User: The target is a glutaredoxin-like protein from Pezizales.

Target sequence: MHPTIRLLLSSSSKPLPPHTLTITLFTRPTCSLCTTAKHVLAQTWEKQHFEYREVDIMDPGNFVGAREYEFDVPVIHIQPTKSVIERTSEVAEGVRWRKLMHRFEVKDVLGGMREVELGG

Starting minibinder: SRALARLAARYDREFNRLAREIRGWLRRQGLDPSAVERYSPAQRAEFLRRKAERHALYRGYVRERRAILQ

Predicted starting complex, target first:
Amino acid sequence: MHPTIRLLLSSSSKPLPPHTLTITLFTRPTCSLCTTAKHVLAQTWEKQHFEYREVDIMDPGNFVGAREYEFDVPVIHIQPTKSVIERTSEVAEGVRWRKLMHRFEVKDVLGGMREVELGG
Amino acid sequence: SRALARLAARYDREFNRLAREIRGWLRRQGLDPSAVERYSPAQRAEFLRRKAERHALYRGYVRERRAILQ
């Protein structure tokens, strides 16, 4: 746990934009692989920041498409933040994105993020 | 859109039916969907077959949704 909130980055005169990538985790309660995926994503975030959204596929509200993954969690979508559509797993046609499923490590997530960045 | 809402509702009914069938099968086998590495080869094949059916249904939904949006 890092208690400080102070800015530790370089004194660049240009602030960084909001996070350019979003990772959506499709998960459910009582899922050991899902717990592992959360830890992997936390570790990945420390290396390269991203916007994070989490969808409980057992209680998705009106989140469209989440139920597809009921038997496949954990699943992540990696996509440009500008391409995120609220309350749906659908990604617009022509947008480069990646899906990782079940078991993935920090290197796999960073690789997917790079592929999305290079395609944009 | 009301057309998109009707499409989603139709697919939700089928998603739910197939989900109930998969959950029933898992229960009868004593299987945990998050522990596929512990399945026998026959169990793994059957689980994948059932999931593939459900995934194909979803892809059909996506195709129909795209057609409405065109």

All structures and binding outcomes here are computational predictions, and none has been measured.

The first step is F47->L + R65->S in the binder. How does it fare?

Model: It is predicted to bind more weakly than the starting design, which remains the template. Both positions lie in helix 2, where F47 rests against target F71 and R65 forms a salt bridge with target E90. The variant cannot be placed reliably on the target, and this step alone does not separate the two mutations.

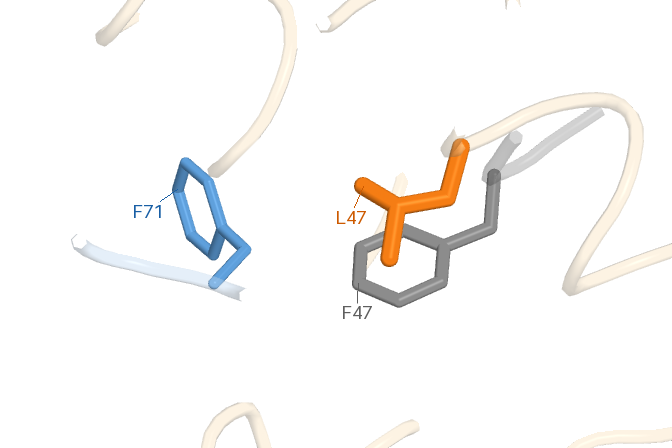
F47->L beside target F71, with the old side chain in gray, the new one in orange and target residues in blue. Here and below, any dashes link polar atoms that lie close in one sampled model; some don't hold up in repeat predictions, and the text doesn't count them.

User: What about R65->Q alone?

Model: Predicted binding is essentially unchanged, and the template stays. Glutamine gives up the salt bridge to target E90 and finds no lasting partner, which suggests that this charge pair contributes little.

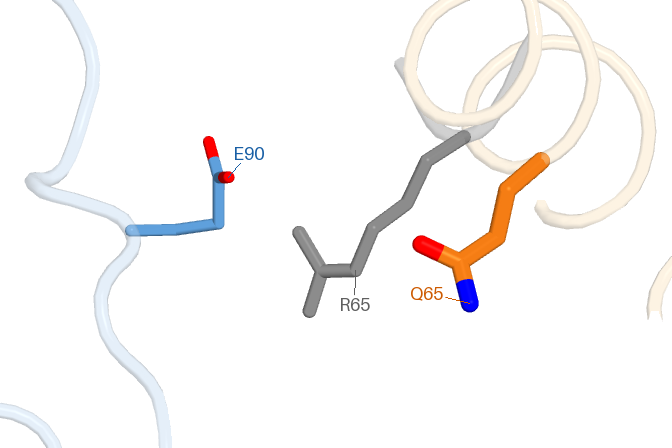
R65->Q near target E90.

User: How does A19->V + R66->Q do?

Model: This is a poorer predicted binder, so neither mutation is kept. In the template, A19 in helix 1 touches target F71, and R66 in helix 2 pairs with target E93. No dependable pose emerges for the variant. Branched valine may crowd the ring, the lost charge may matter, or both.

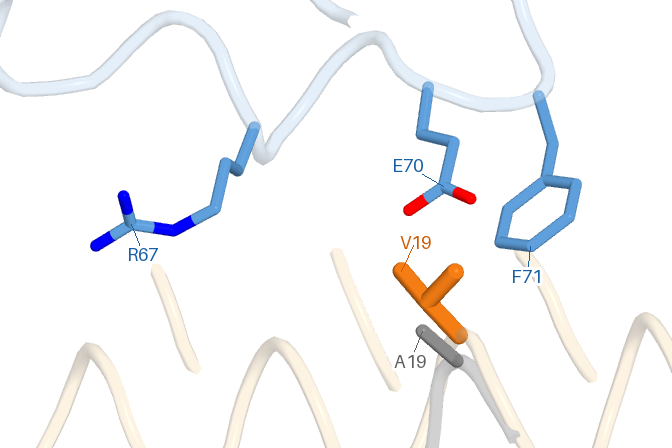
A19->V overlaid on the template's pose, with target R67, E70 and F71.

User: And R23->I, in helix 1?

Model: It is predicted to bind about as well as the template and is not adopted. Isoleucine preserves the arginine's contact with target F71 but loses its salt bridge to target E70, so nonpolar contact may be enough here. Binder R54 also ends up near the similarly charged target R67.

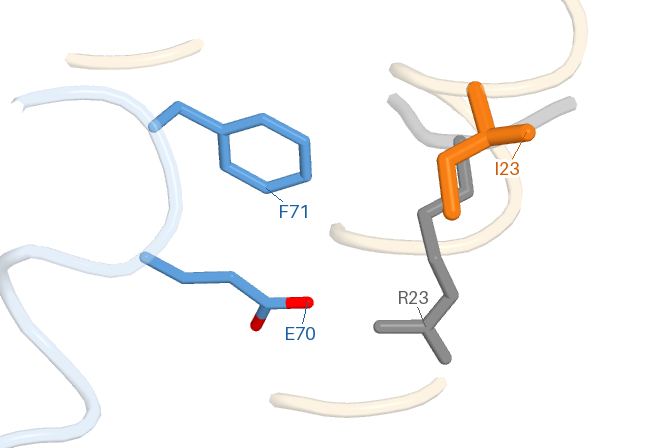
R23->I with target E70 and F71.

User: What does K51->L do in helix 2?

Model: It is predicted to bind much more weakly and is dropped. Lysine lays its hydrocarbon stem against target F71 while its charged tip pairs with target D72. Leucine can offer only hydrocarbon, and the variant has no convincing placement, so the tip probably matters.

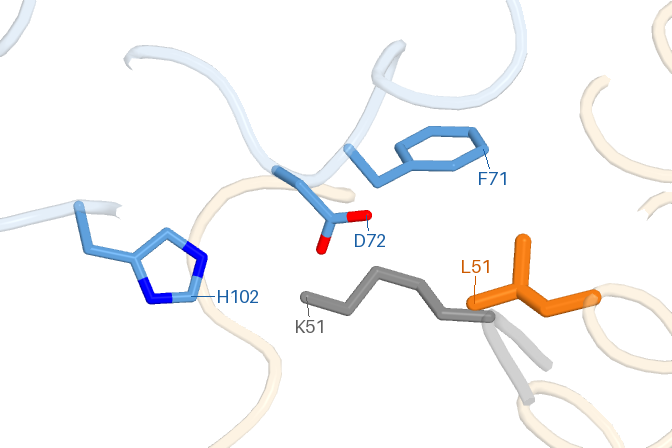
K51->L with target F71, D72 and H102.

User: What happens with A19->W?

Model: The result is a far poorer predicted binder, and alanine stays. Its small methyl group sits against target F71, where a bulky indole plausibly has no room. Without a reliable model of the variant complex, that crowding remains an inference.

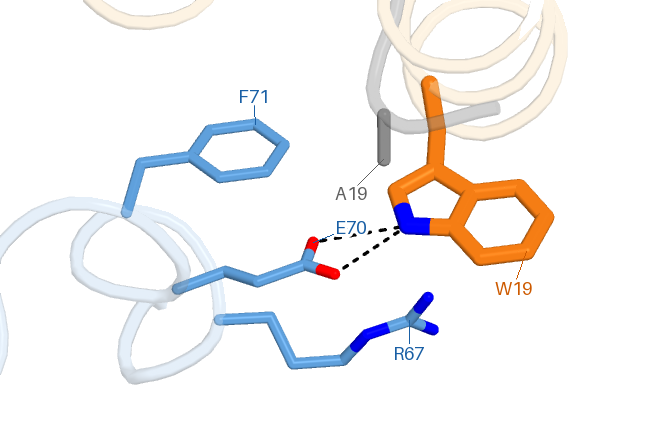
A19->W with target R67, E70 and F71.

User: How about S34->D, in the loop between the helices?

Model: This variant is predicted to bind more tightly and becomes the template. Serine only grazes target L33, whereas aspartate forms a salt bridge with target R28. The negative charge seems to give the loop its own anchor on the target.

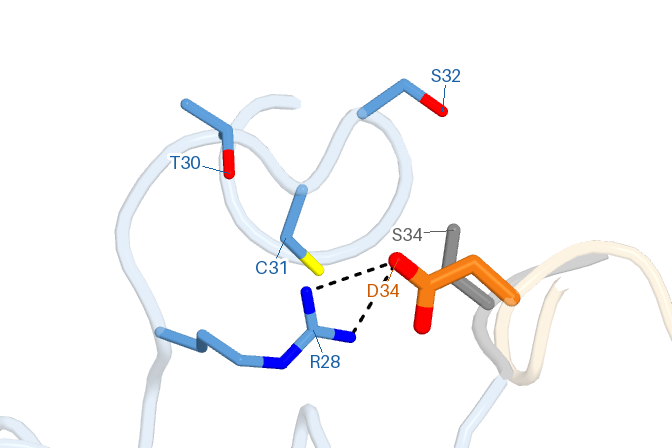
S34->D with target R28, T30, C31 and S32.

User: With D34 in place, what comes of F15->Q + R66->Q?

Model: The pair is predicted to bind far more weakly and is discarded. Binder F15 in helix 1 lies against target R67 and E68, while binder R66 forms salt bridges with target E90 and E93. The glutamines remove an aromatic surface and a positive charge at once, and no clear pose remains. Either loss could be responsible.

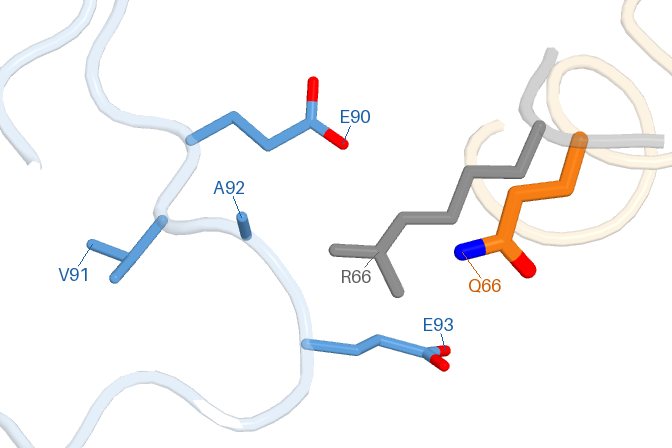
R66->Q overlaid on the template's pose, with target E90, V91, A92 and E93.

User: What about E37->Q + R54->E?

Model: This is a much poorer predicted binder, and the template is unchanged. E37 in the binder's loop pairs with target R103. R54 in helix 2 engages three target residues, hydrogen bonding to the R67 backbone, pairing with E70 and leaning on F71. The variant's placement is uncertain. A glutamate at 54 could repel target E70, though the loop mutation may contribute too.

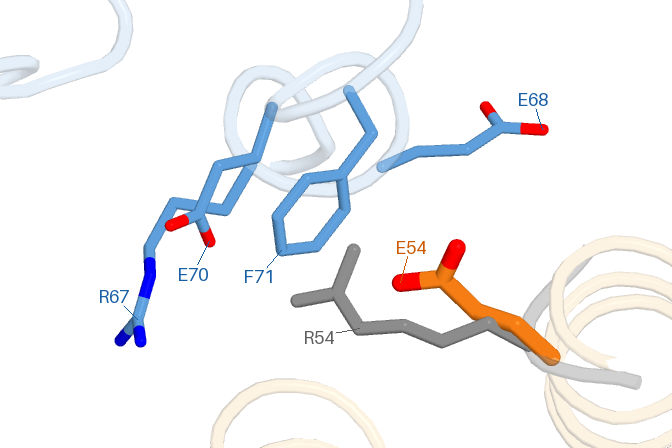
R54->E overlaid on the template's pose, with target R67, E68, E70 and F71.

User: And K51->Q + R59->N, both in helix 2?

Model: It is predicted to bind much more weakly, so both are left behind. Q51 retains the lysine's packing and backbone hydrogen bond with target F71, but the salt bridge to target D72 becomes a neutral hydrogen bond. N59 loses only a glancing touch with target E68. These modest changes do not fully explain the drop, although together with K51->L they suggest that the charge at 51 matters.

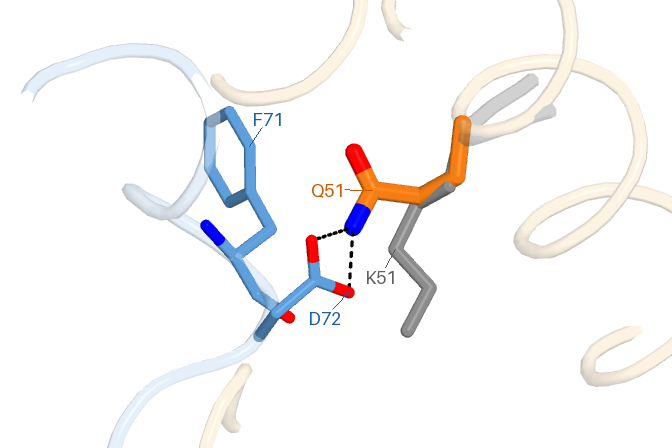
K51->Q with target F71 and D72.

User: What does R54->W do?

Model: It makes a poorer predicted binder than this template and is not kept. The binder adopts a different pose, with tryptophan against target M58, E70 and F71 and hydrogen bonded to E70. The arginine's salt bridge to target E70 and its bond to the target R67 backbone are gone, and the new contacts apparently do not compensate in this arrangement.

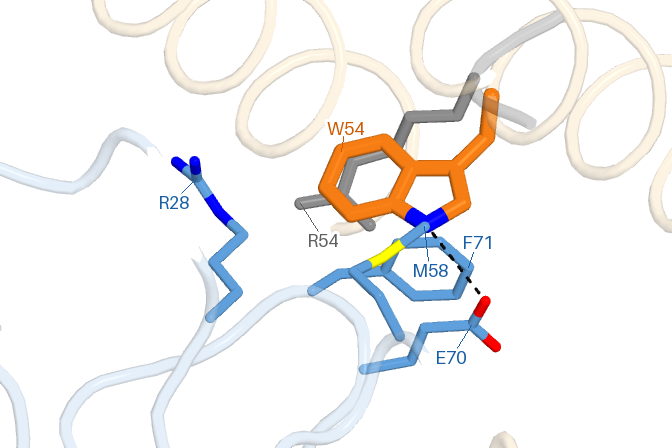
R54->W with the old binder overlaid on the new pose, beside target R28, M58, E70 and F71.

User: How does F15->H + I22->W turn out?

Model: The variant is predicted to bind far more weakly and is set aside. In the template's helix 1, F15 covers target R67 and E68, and I22 meets target F71. Histidine is more polar than phenylalanine and tryptophan much larger than isoleucine, so either could spoil the fit. There is no trustworthy pose to tell them apart.

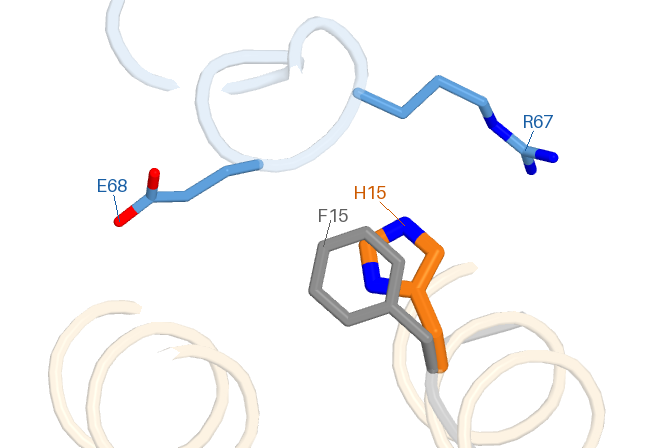
F15->H overlaid on the template's pose, with target R67 and E68.

User: What about R54->Q?

Model: This is a far poorer predicted binder, so the template stands. The complex cannot be modelled with confidence, but a shorter, neutral glutamine cannot form the salt bridge to target E70, and may fall short of target F71 and the R67 backbone. As a single mutation, it points to 54 as a sensitive position.

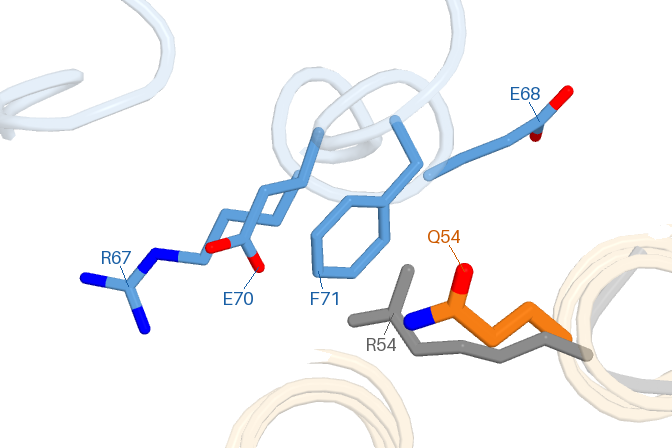
R54->Q with target R67, E68, E70 and F71.

User: And I22->V?

Model: It is predicted to bind much more weakly, and isoleucine is retained. Valine is just one carbon smaller, yet the variant finds no well-defined position on the target. The contact with target F71 seems to depend on isoleucine's full reach.

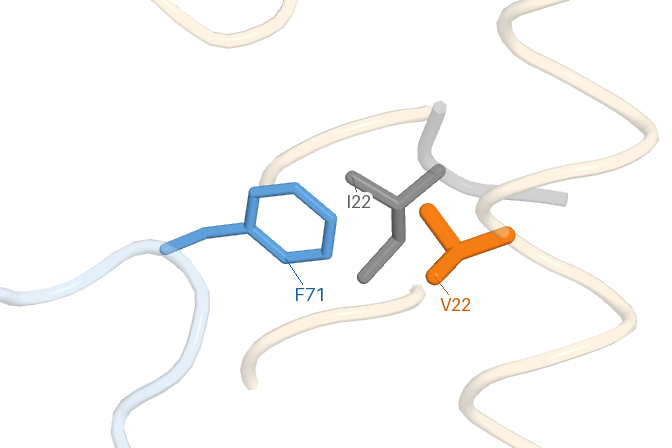
I22->V beside target F71.

User: What is the result of R23->H + Y58->W?

Model: The pair is a poorer predicted binder and is not carried forward. H23 still touches target F71, but holds target E70 with a hydrogen bond in place of a salt bridge. In helix 2, Y58 lies on target G65 and E68 and hydrogen bonds to target S89. W58 keeps that packing and extends to target V64 and E90, but loses the bond. The wider coverage may not make up for weaker polar contacts, though neither mutation is tested alone.

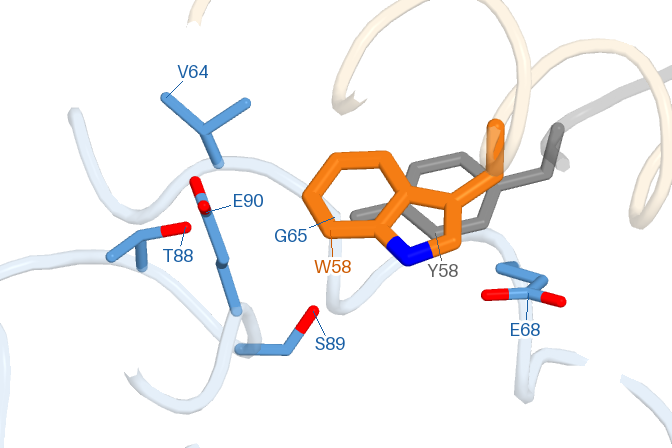
Y58->W with target V64, G65, E68, T88, S89 and E90.

User: What happens with D12->Q + P33->Q?

Model: This variant is predicted to bind more tightly, and both mutations join D34 in the template. In helix 1, D12 only brushes target R67, and Q12 has no stable contact. In the loop, P33 skims target H102, whereas Q33 hydrogen bonds to the target E70 backbone and touches target F71. Glutamine can donate hydrogen bonds that proline cannot, which is a plausible benefit, but the gain belongs to the pair.

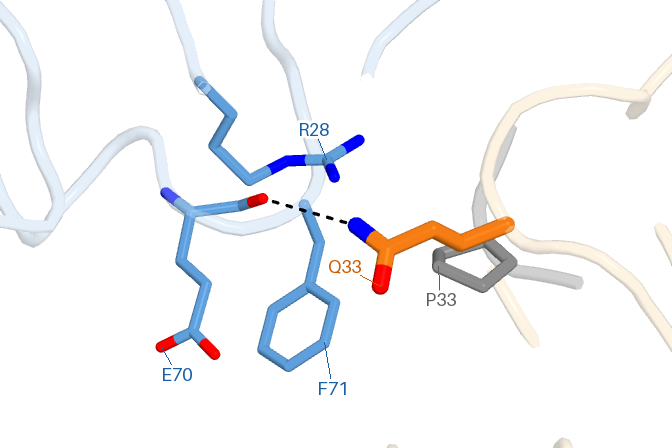
P33->Q with target R28, E70 and F71.

User: What does R54->W do on this template?

Model: Here it gives a better predicted binder, which becomes the template. Tryptophan gives up the salt bridge to target E70, but spreads across target R67, E70 and F71 and hydrogen bonds to the backbone of R67 and E68. Binder Q12 now touches target V64 and hydrogen bonds to target R67, binder F15 trades target E68 for V64, and binder Q33 lets go of target E70 and F71.

The template on which this mutation weakens predicted binding differs only by D12->Q + P33->Q. One or both apparently let the broad indole settle in without changing the overall pose.

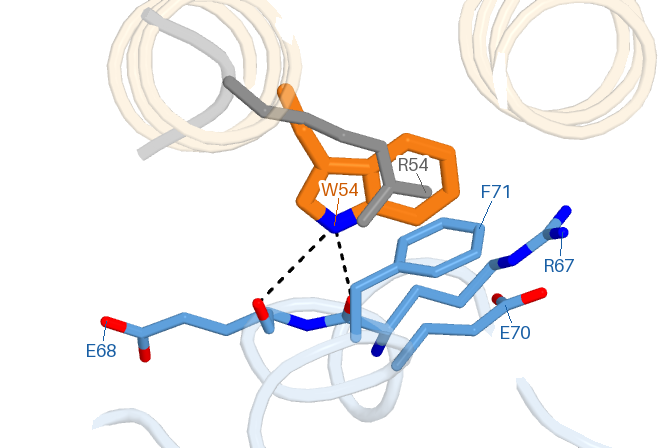
R54->W with target R67, E68, E70 and F71.

User: How about A19->E + W54->K?

Model: It is predicted to bind far more weakly, so A19 and W54 stay. E19 still touches target F71 and pairs with target R67, but sits close to the negative target E70. K54 pairs with target E70, touches E68 and bonds to the R67 backbone, without covering F71.

Elsewhere, binder Q12 and F15 lose their hold on target R67, while binder L26 and Q33 pick up target F71 and Q33 regains the target E70 backbone. Charge repulsion and lost aromatic packing could each outweigh the new salt bridges.

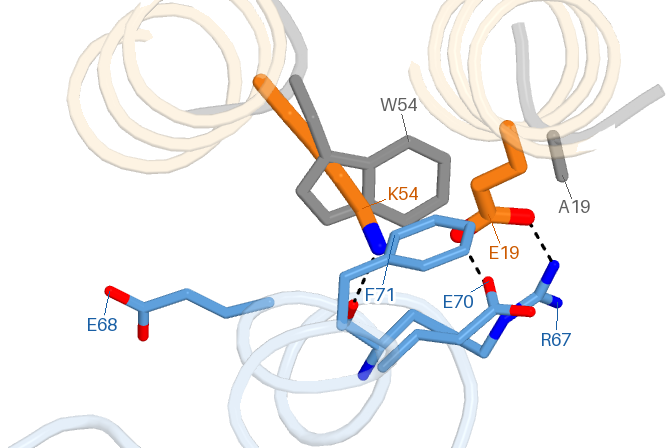
A19->E + W54->K with target R67, E68, E70 and F71.

User: And Q12->E?

Model: That is a much poorer predicted binder, and the template keeps glutamine. Q12 contacts target V64 and R67, whereas E12, in a different pose, lies against target T30, C31 and S32 and hydrogen bonds to S32. The contacts do not explain why an acid fails to pair with target R67. Still, W54 also comes with a changed pose alongside D12, hinting that it combines poorly with a negative charge at 12.

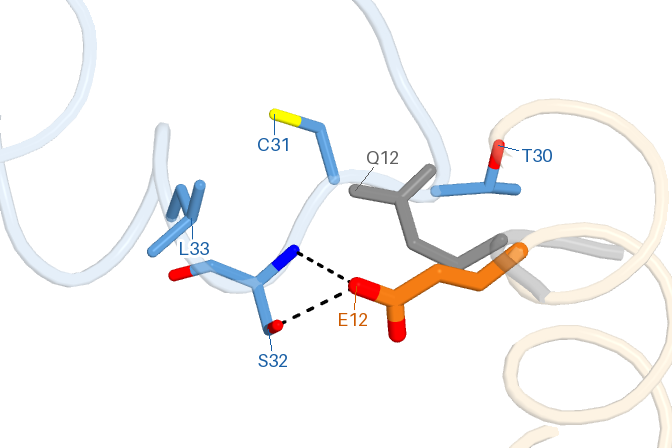
Q12->E with the old binder overlaid on the new pose, beside target T30, C31, S32 and L33.

User: Which design is best overall, and what does this target want from a binder?

Model: The best carries D12->Q + P33->Q + S34->D + R54->W. It is predicted to bind far more tightly than the starting design, with a confidently modelled interface.

Final sequence: SRALARLAARYQREFNRLAREIRGWLRRQGLDQDAVERYSPAQRAEFLRRKAEWHALYRGYVRERRAILQ

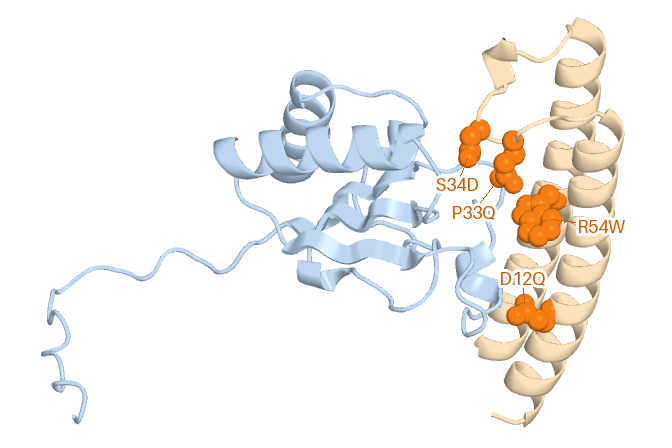
The whole final complex, with the target in pale blue, the binder in pale orange and the side chains that differ from the start as orange spheres.

The predictions favor a close-fitting pocket around target F71, built from binder A19, I22, R23, K51 and W54. Position 19 appears to need a small side chain and 22 the shape of isoleucine, while 23 tolerates a nonpolar replacement. At 51 they favor lysine, which both lines the pocket and pairs with target D72, a residue that binder H55 also hydrogen bonds to. Position 54 does best with a large side chain that packs and donates hydrogen bonds to the target backbone: arginine at first, and tryptophan once Q12 and Q33 are present.

Around that pocket, the favored design places neutral Q12 and aromatic F15 against target V64 and R67, acidic D34 opposite target R28, and Y58 across target G65 and E68 with a hydrogen bond to S89. Binder R65 and R66 both pair with target E90. The charge at 65 looks dispensable, while the value of R66 is never isolated.

The predictions argue against enlarging 19, shortening 22, neutralizing 51, putting glutamine at 54 or combining an acid at 12 with W54. They also favor judging each mutation in context, since added salt bridges need not help and the same side chain can fare differently on another template.